The surface this nanobody covers on its target, a glyoxalase from Flavobacteriaceae, is formed by helices and neighbouring loops, and it mixes oily side chains with charged ones. All structures and binding effects described here are predicted by computation, not measured.

Target sequence: MTLRDTLLNKMRSSVETKFLKVKSLSFEQSFENLILRPIIKVQTPLLVEAYKKYVDAHKGVFYHLRPEKKSIYIENSIKKDQKFRNFLKGIIIGMFTLEEYELYKKNSSSLNKRMMNLVYKRLSDNLQLFEFREVENTKSKP

Starting nanobody: QVQLVESGGGLVQAGGSLRLSCAASGSTAHILEMGWYRQAPGKQRELVAAITINSKILYADSVKGRFTLSRDNAKNTVYLQMNSLKPEDTAVYYCNVINYKNYWGQGTQVTVSS

Residues are numbered sequentially along each chain, not by an antibody scheme. Mutations are always in the binder, whose three binding loops are called CDR1, CDR2 and CDR3. Each variant is built on and compared with the current lead, initially the starting nanobody.

## Two aspartates

What does Leu32→Asp + Asn54→Asp do? It is predicted to weaken binding greatly, leaving no reliable pose. In the current lead, CDR1's Leu32 nestles among target Phe27, Ser30, Phe31, Leu34 and Leu103, while CDR2's Asn54 meets target Asn9. Burying a charge in that oily patch is probably costly, though both mutations may contribute.

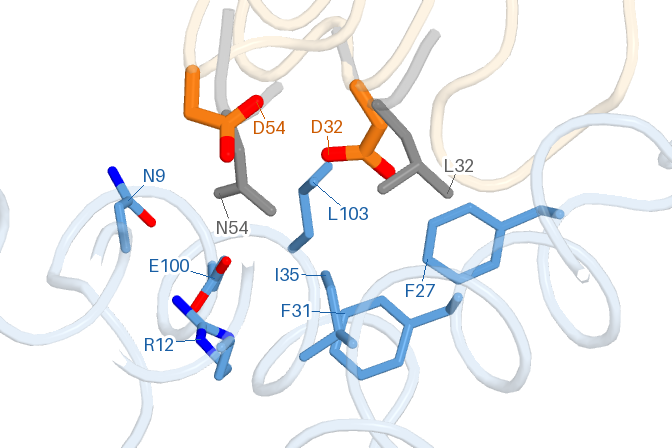
Leu32→Asp + Asn54→Asp, overlaid on the earlier pose near target Asn9, Phe27 and Phe31, with old side chains gray, new ones orange and target residues blue. Only one of the repeated predictions is pictured each time, with dashes for its possible hydrogen bonds; a bond that most other predictions lack is treated as absent in the text.

## Methionine and leucine

How does Leu58→Met + Tyr100→Leu fare? Predicted binding is about the same. Position 58 in CDR2 trades target Leu20 for Lys21, while position 100 in CDR3 keeps target Lys106 but loses Leu103. New hydrogen bonds, from binder His30 to target Glu99 and binder Asn96 to target Ser24, may offset that loss.

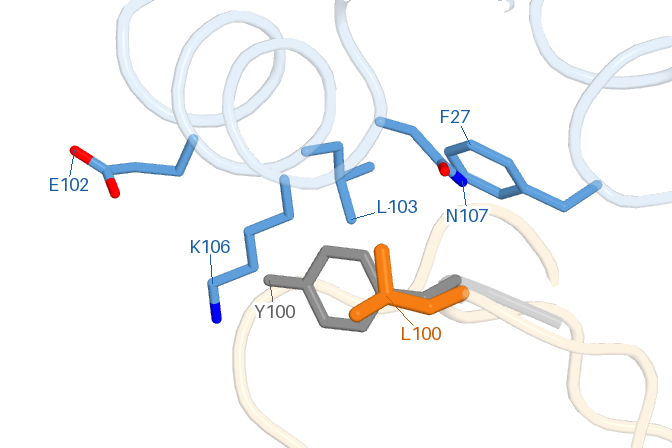
Tyr100→Leu beside target Leu103 and Lys106.

## An amide and a ring

What follows from Leu32→Asn + Thr52→Phe? The modelled interaction gets far weaker, and the binder cannot be placed with confidence. Asparagine brings a polar group to the oily patch, and phenylalanine adds bulk where CDR2's Thr52 lay against target Leu34. Either could disrupt the fit.

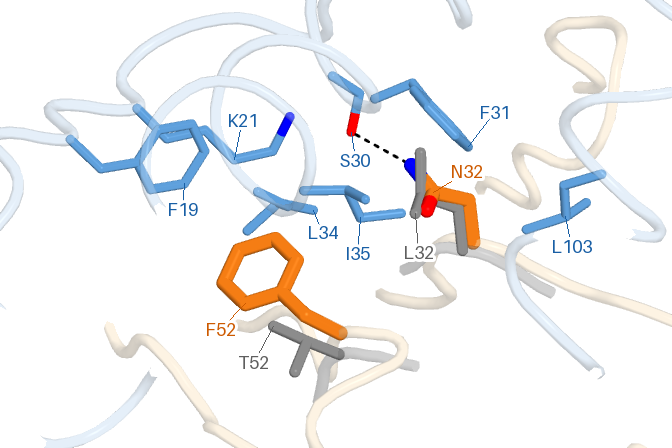
Leu32→Asn + Thr52→Phe near target Phe31, Leu34 and Leu103.

## Larger hydrophobic residues

Is there room for Ala29→Leu + Leu58→Phe? The pair is predicted to destabilize the complex severely, with no dependable pose. Ala29 in CDR1 only grazed target Glu99, and Leu58 rested on target Leu20. Crowding is plausible, but the contacts do not reveal where.

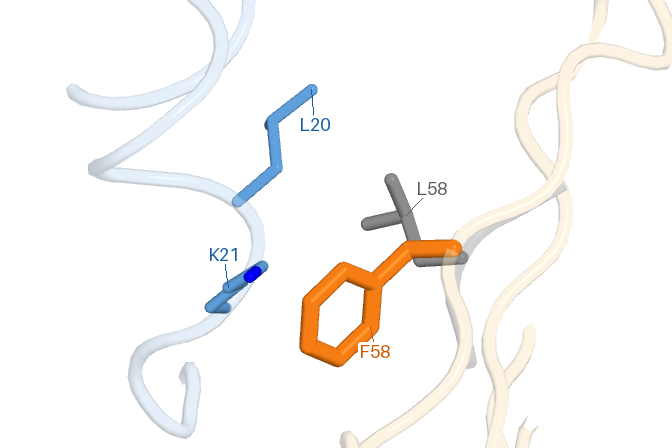
Leu58→Phe, overlaid on the earlier pose near target Leu20 and Lys21.

## Replacing a charge and a ring

What comes of Glu33→Met + Tyr100→Asn? This variant is predicted to bind better and becomes the current lead. CDR1's Glu33 hardly reached target Leu34, whereas methionine lies against both Leu34 and Phe19. Asn100 keeps target Lys106 and gives up Leu103. Replacing an acid beside oily residues is the likelier source of the gain, although neither mutation is tested alone.

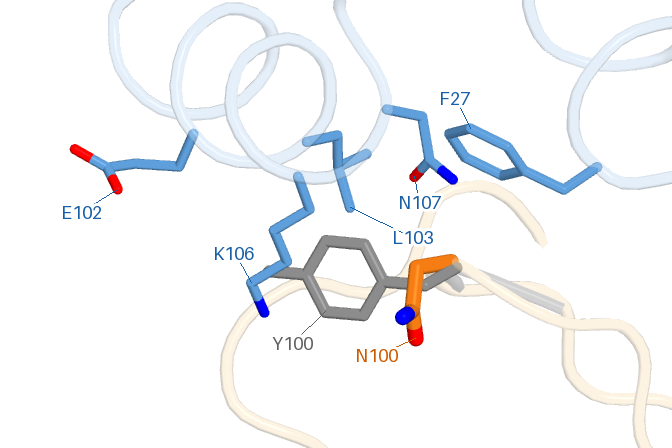
Tyr100→Asn beside target Leu103 and Lys106.

## Tyrosine and glutamate

Where does Leu32→Tyr + Asn99→Glu lead? It is predicted to bind much worse, and its pose is uncertain. Leu32, which now also reaches target Ile35, gives way to a larger ring with a polar tip. Glutamate adds a charge in CDR3 where Asn99 skimmed target Phe27 and Leu103. Both seem awkward for a hydrophobic surface.

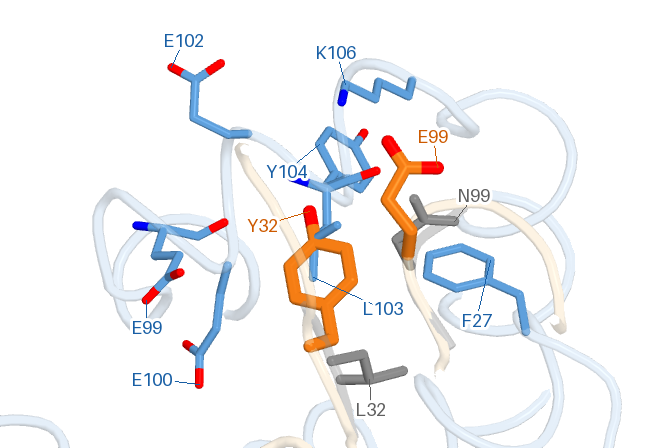
Leu32→Tyr + Asn99→Glu, overlaid on the earlier pose near target Phe27, Glu99 and Leu103.

## An isomer and an aromatic

What about Ile53→Leu + Lys101→Tyr? The modelled interaction gets weaker. In CDR2, Leu53 meets target Glu99 and Glu100 as isoleucine did, and in CDR3, Tyr101 stays as marginal to target Phe27 as lysine was. Binder Asn54, however, loses a hydrogen bond to target Asn9, perhaps because the differently branched neighbour shifts the loop.

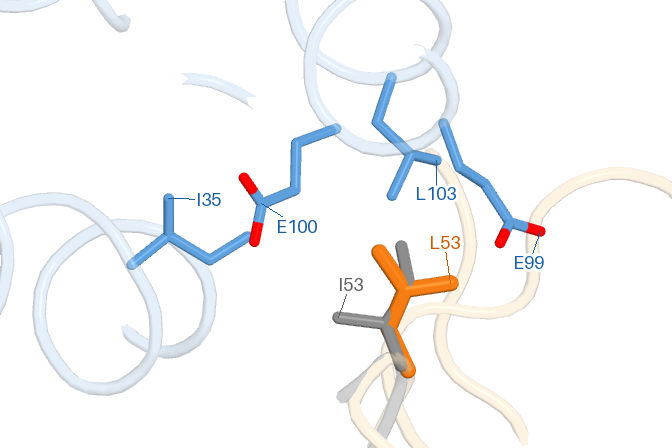
Ile53→Leu beside target Glu99 and Glu100.

## Two arginines

How does the complex respond to Ile31→Arg + Lys101→Arg? Predicted binding weakens sharply, and no trustworthy pose emerges. CDR1's Ile31 only brushed target Glu99, as Lys101 did target Phe27, so lost contacts explain little. Ile31 may instead help shape the loop that presents Leu32.

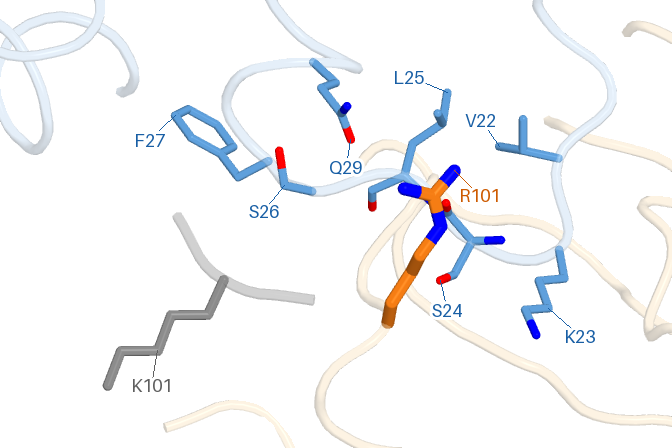
Lys101→Arg, overlaid on the earlier pose near target Leu25, Ser26 and Phe27.

## Threonine and arginine

What is the effect of Ile53→Thr + Asn102→Arg? The pair is predicted to destabilize the complex. Thr53 exchanges target Glu99 and Glu100 for Leu103. In CDR3, Arg102 preserves asparagine's hydrogen bond to the backbone of target Leu25 and adds contact with Ser24. A hydroxyl beside leucine may be unfavorable, as may arginine's bulk.

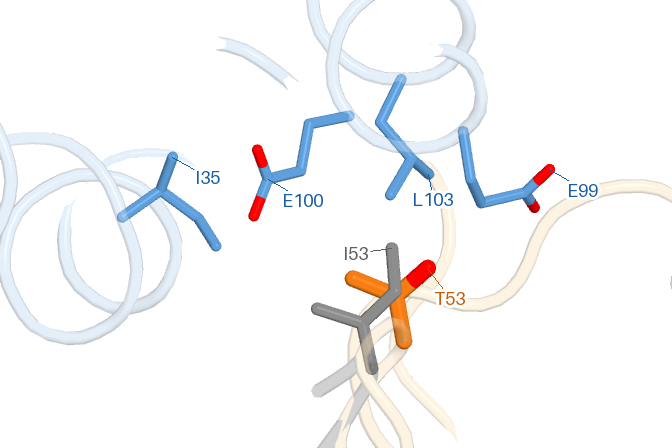
Ile53→Thr near target Glu99, Glu100 and Leu103.

## Two hydroxyls

How does Leu32→Thr + Ile53→Ser turn out? The modelled interaction gets much weaker, with no credible placement. Both side chains become smaller and more polar, probably leaving the patch around target Phe31 underfilled and removing support beside target Glu99 and Glu100.

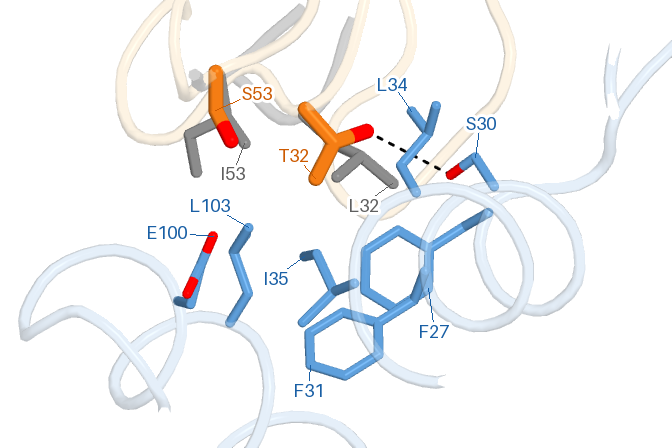
Leu32→Thr + Ile53→Ser near target Phe31, Leu34 and Glu100.

## Methionine and threonine

Does Leu58→Met + Asn100→Thr make a difference? Predicted binding is essentially unchanged, so the current lead stays. Position 58, now against target Phe19, keeps that partner, and position 100 keeps target Lys106. Each swap roughly preserves size and polarity, which may explain the tolerance.

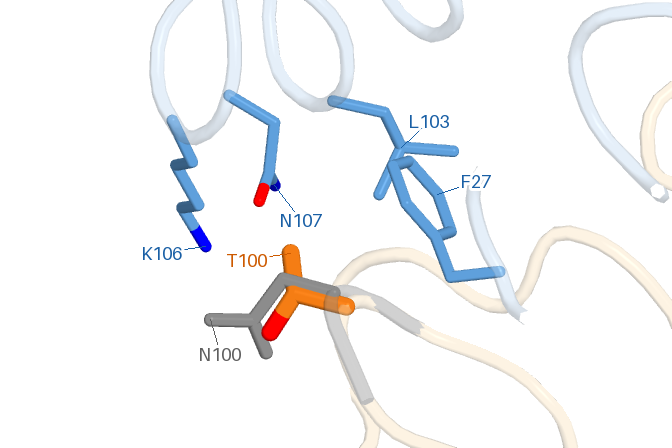
Asn100→Thr beside target Lys106.

## Longer polar residues

What happens with Asn54→Arg + Asn99→Gln? The modelled interaction holds about level. Arg54 still hydrogen-bonds to target Asn9 and adds bonds to the backbones of Asn9 and Leu34, but drops the bond to Glu100 and presses against like-charged Arg12. Gln99 remains peripheral. Binder Leu32 also loses target Ile35, and binder Met33 loses target Leu34, so gains and losses appear to cancel.

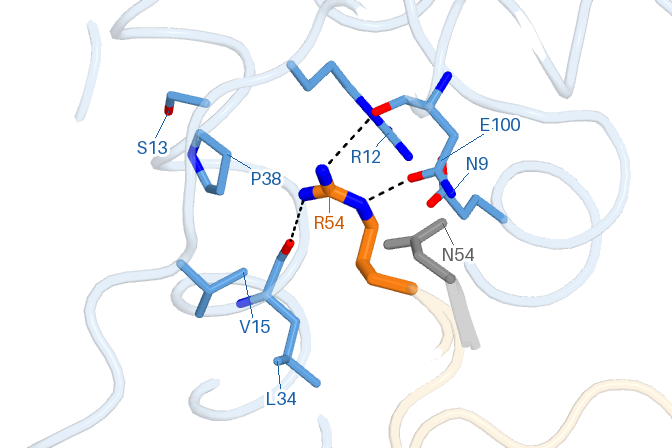
Asn54→Arg near target Asn9, Arg12, Leu34 and Glu100.

## Proline and tyrosine

Can CDR1 accommodate Ala29→Pro + Leu32→Tyr? The variant is predicted to bind far worse and has no well-defined pose. Ala29 had little contact to lose, though proline could constrain the loop. Tyr32 has now accompanied a large decline with two different partners, suggesting that it fits the oily patch poorly.

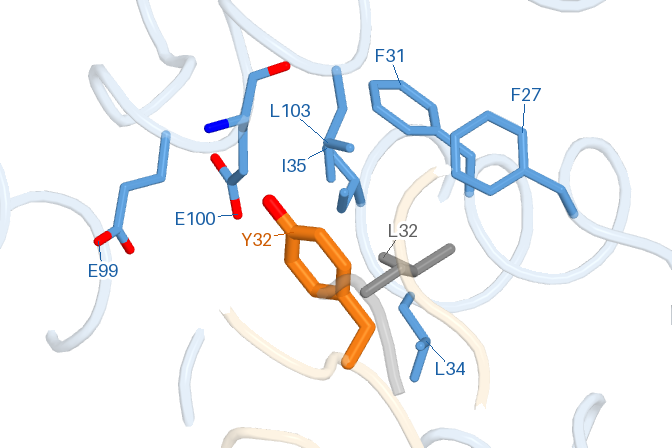
Leu32→Tyr near target Phe27, Phe31 and Leu34.

## Phenylalanine and valine

What does Leu32→Phe + Asn100→Val bring? It is predicted to weaken binding. Phe32 retains leucine's partners, and Val100 adds target Phe27 to Lys106. Yet binder His30 stops nestling against target Glu99, and binder Met33 and Thr52 both lose target Leu34. The larger ring may prop its neighbours away from the surface.

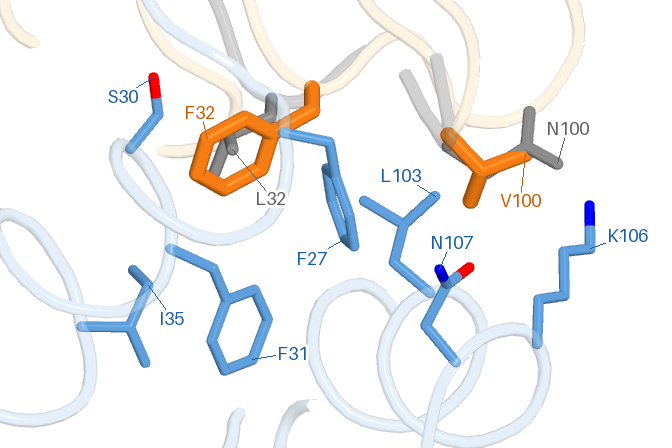
Leu32→Phe + Asn100→Val near target Phe27, Phe31 and Lys106.

## Two smaller side chains

How does Ile53→Val + Asn102→Ala compare? It is predicted to stabilize the complex and takes over as the current lead. Val53 keeps target Glu99 and trades Glu100 for Leu103, much as threonine reached Leu103 but without a hydroxyl. Ala102 gives up the hydrogen bond to target Leu25, while the binder's framework residues Tyr37 and Trp104 settle against that leucine. Trimming may allow a closer fit, though the credit cannot be divided.

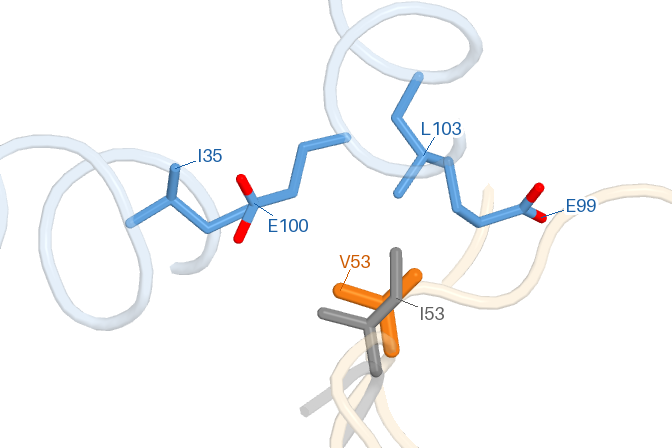
Ile53→Val near target Glu99, Glu100 and Leu103.

## Methionine and phenylalanine

What results from Leu32→Met + Asn100→Phe? This variant is predicted to bind worse. Met32 keeps leucine's partners, and Phe100 lies against target Phe27, Leu103 and Lys106, where asparagine had only skimmed Phe27. Binder Leu58 gains target Val15 and binder Ile98 trades target Phe27 for Ser30, but binder Thr52 loses target Leu34. The added contacts may come at the expense of the central fit.

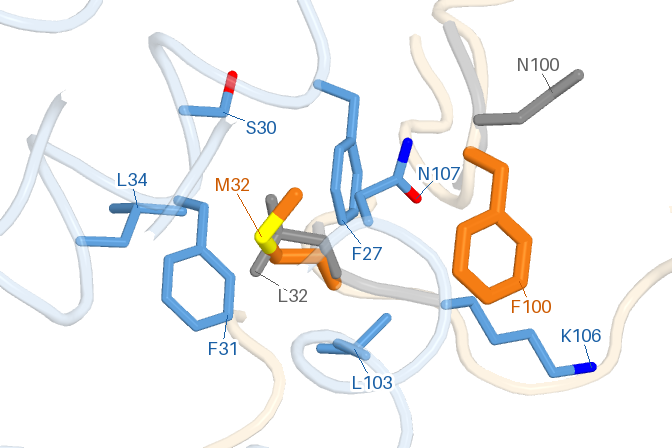
Leu32→Met + Asn100→Phe near target Phe27, Leu103 and Lys106.

## Aspartate and serine

What does Leu32→Asp + Asn99→Ser do to the interface? The modelled interaction gets drastically weaker, with no convincing pose. Asn99 made only glancing contact with target Phe27, so suspicion again falls on placing an acid in the hydrophobic patch.

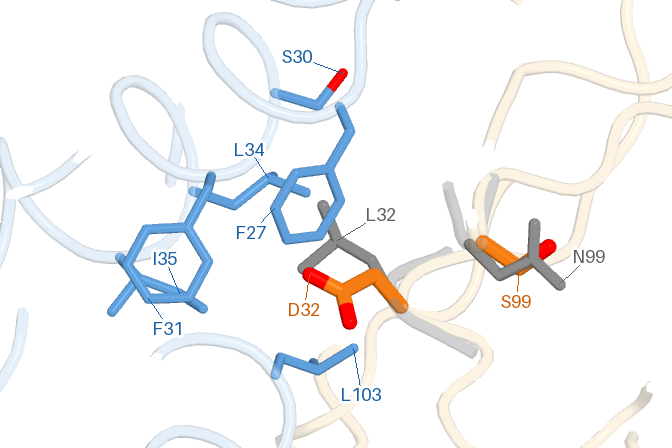
Leu32→Asp + Asn99→Ser, overlaid on the earlier pose near target Phe27, Phe31 and Leu103.

## Serine and leucine

Where does Lys56→Ser + Asn99→Leu leave the design? It is predicted to strengthen binding and becomes the current lead. In CDR2, Ser56 has no lasting target contact, whereas lysine hydrogen-bonded to the backbone of target Asn9; binder Asn54 also loses its bond to Asn9. Leu99 still only brushes target Phe27, and binder Ile98 gains target Ser30. These contacts do not readily explain the improvement.

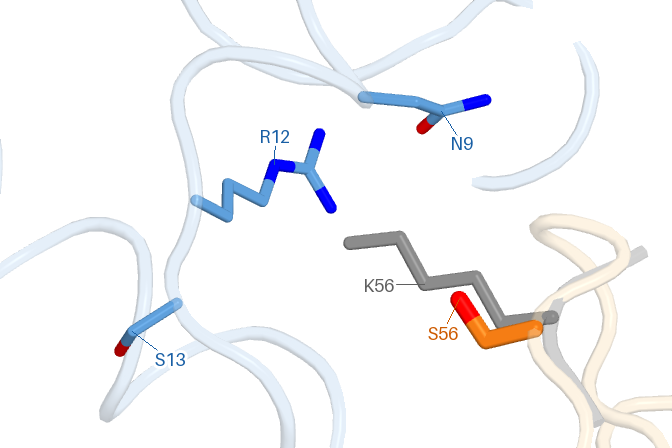
Lys56→Ser near target Asn9, Arg12 and Ser13.

## What does this target want from a binder?

The best design overall carries Glu33→Met + Ile53→Val + Lys56→Ser + Asn99→Leu + Tyr100→Asn + Asn102→Ala. It is predicted to bind far better than the starting nanobody, with a confidently modelled interface.

Final nanobody: QVQLVESGGGLVQAGGSLRLSCAASGSTAHILMMGWYRQAPGKQRELVAAITVNSSILYADSVKGRFTLSRDNAKNTVYLQMNSLKPEDTAVYYCNVILNKAYWGQGTQVTVSS

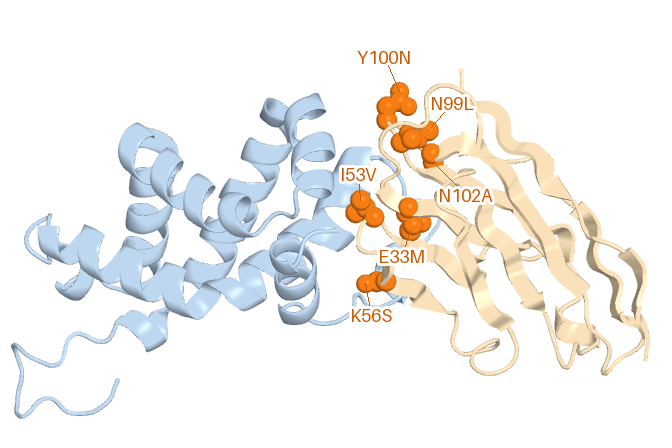
The whole final complex, with the target pale blue, the binder pale orange and side chains that differ from the start as orange spheres.

The predictions favor leucine at binder position 32, seated among target Phe27, Phe31, Leu34 and Leu103. Every variant replacing it is predicted to bind worse, though each has a second mutation. Those with phenylalanine or methionine keep a pose, while those with polar or charged replacements do not.

Around that anchor, the models favor hydrophobic coverage: binder Met33 and Leu58 against target Leu20, Met33 and Thr52 against target Leu34, and a compact Val53 beside target Leu103. A small Ala102 joins binder Ile98, Tyr37 and Trp104 around target Leu25, and the framework also covers target Thr17 and Val22. Binder His30 and Asn54 supply hydrogen bonds to target Glu99 and Glu100, respectively.

The predictions argue against charge, polarity or extra bulk at position 32, and more tentatively against hydroxyls at 53 or enlarging Ala29. Position 100 needs no large ring. Extra contacts at the rim seem to matter less than a snug hydrophobic centre.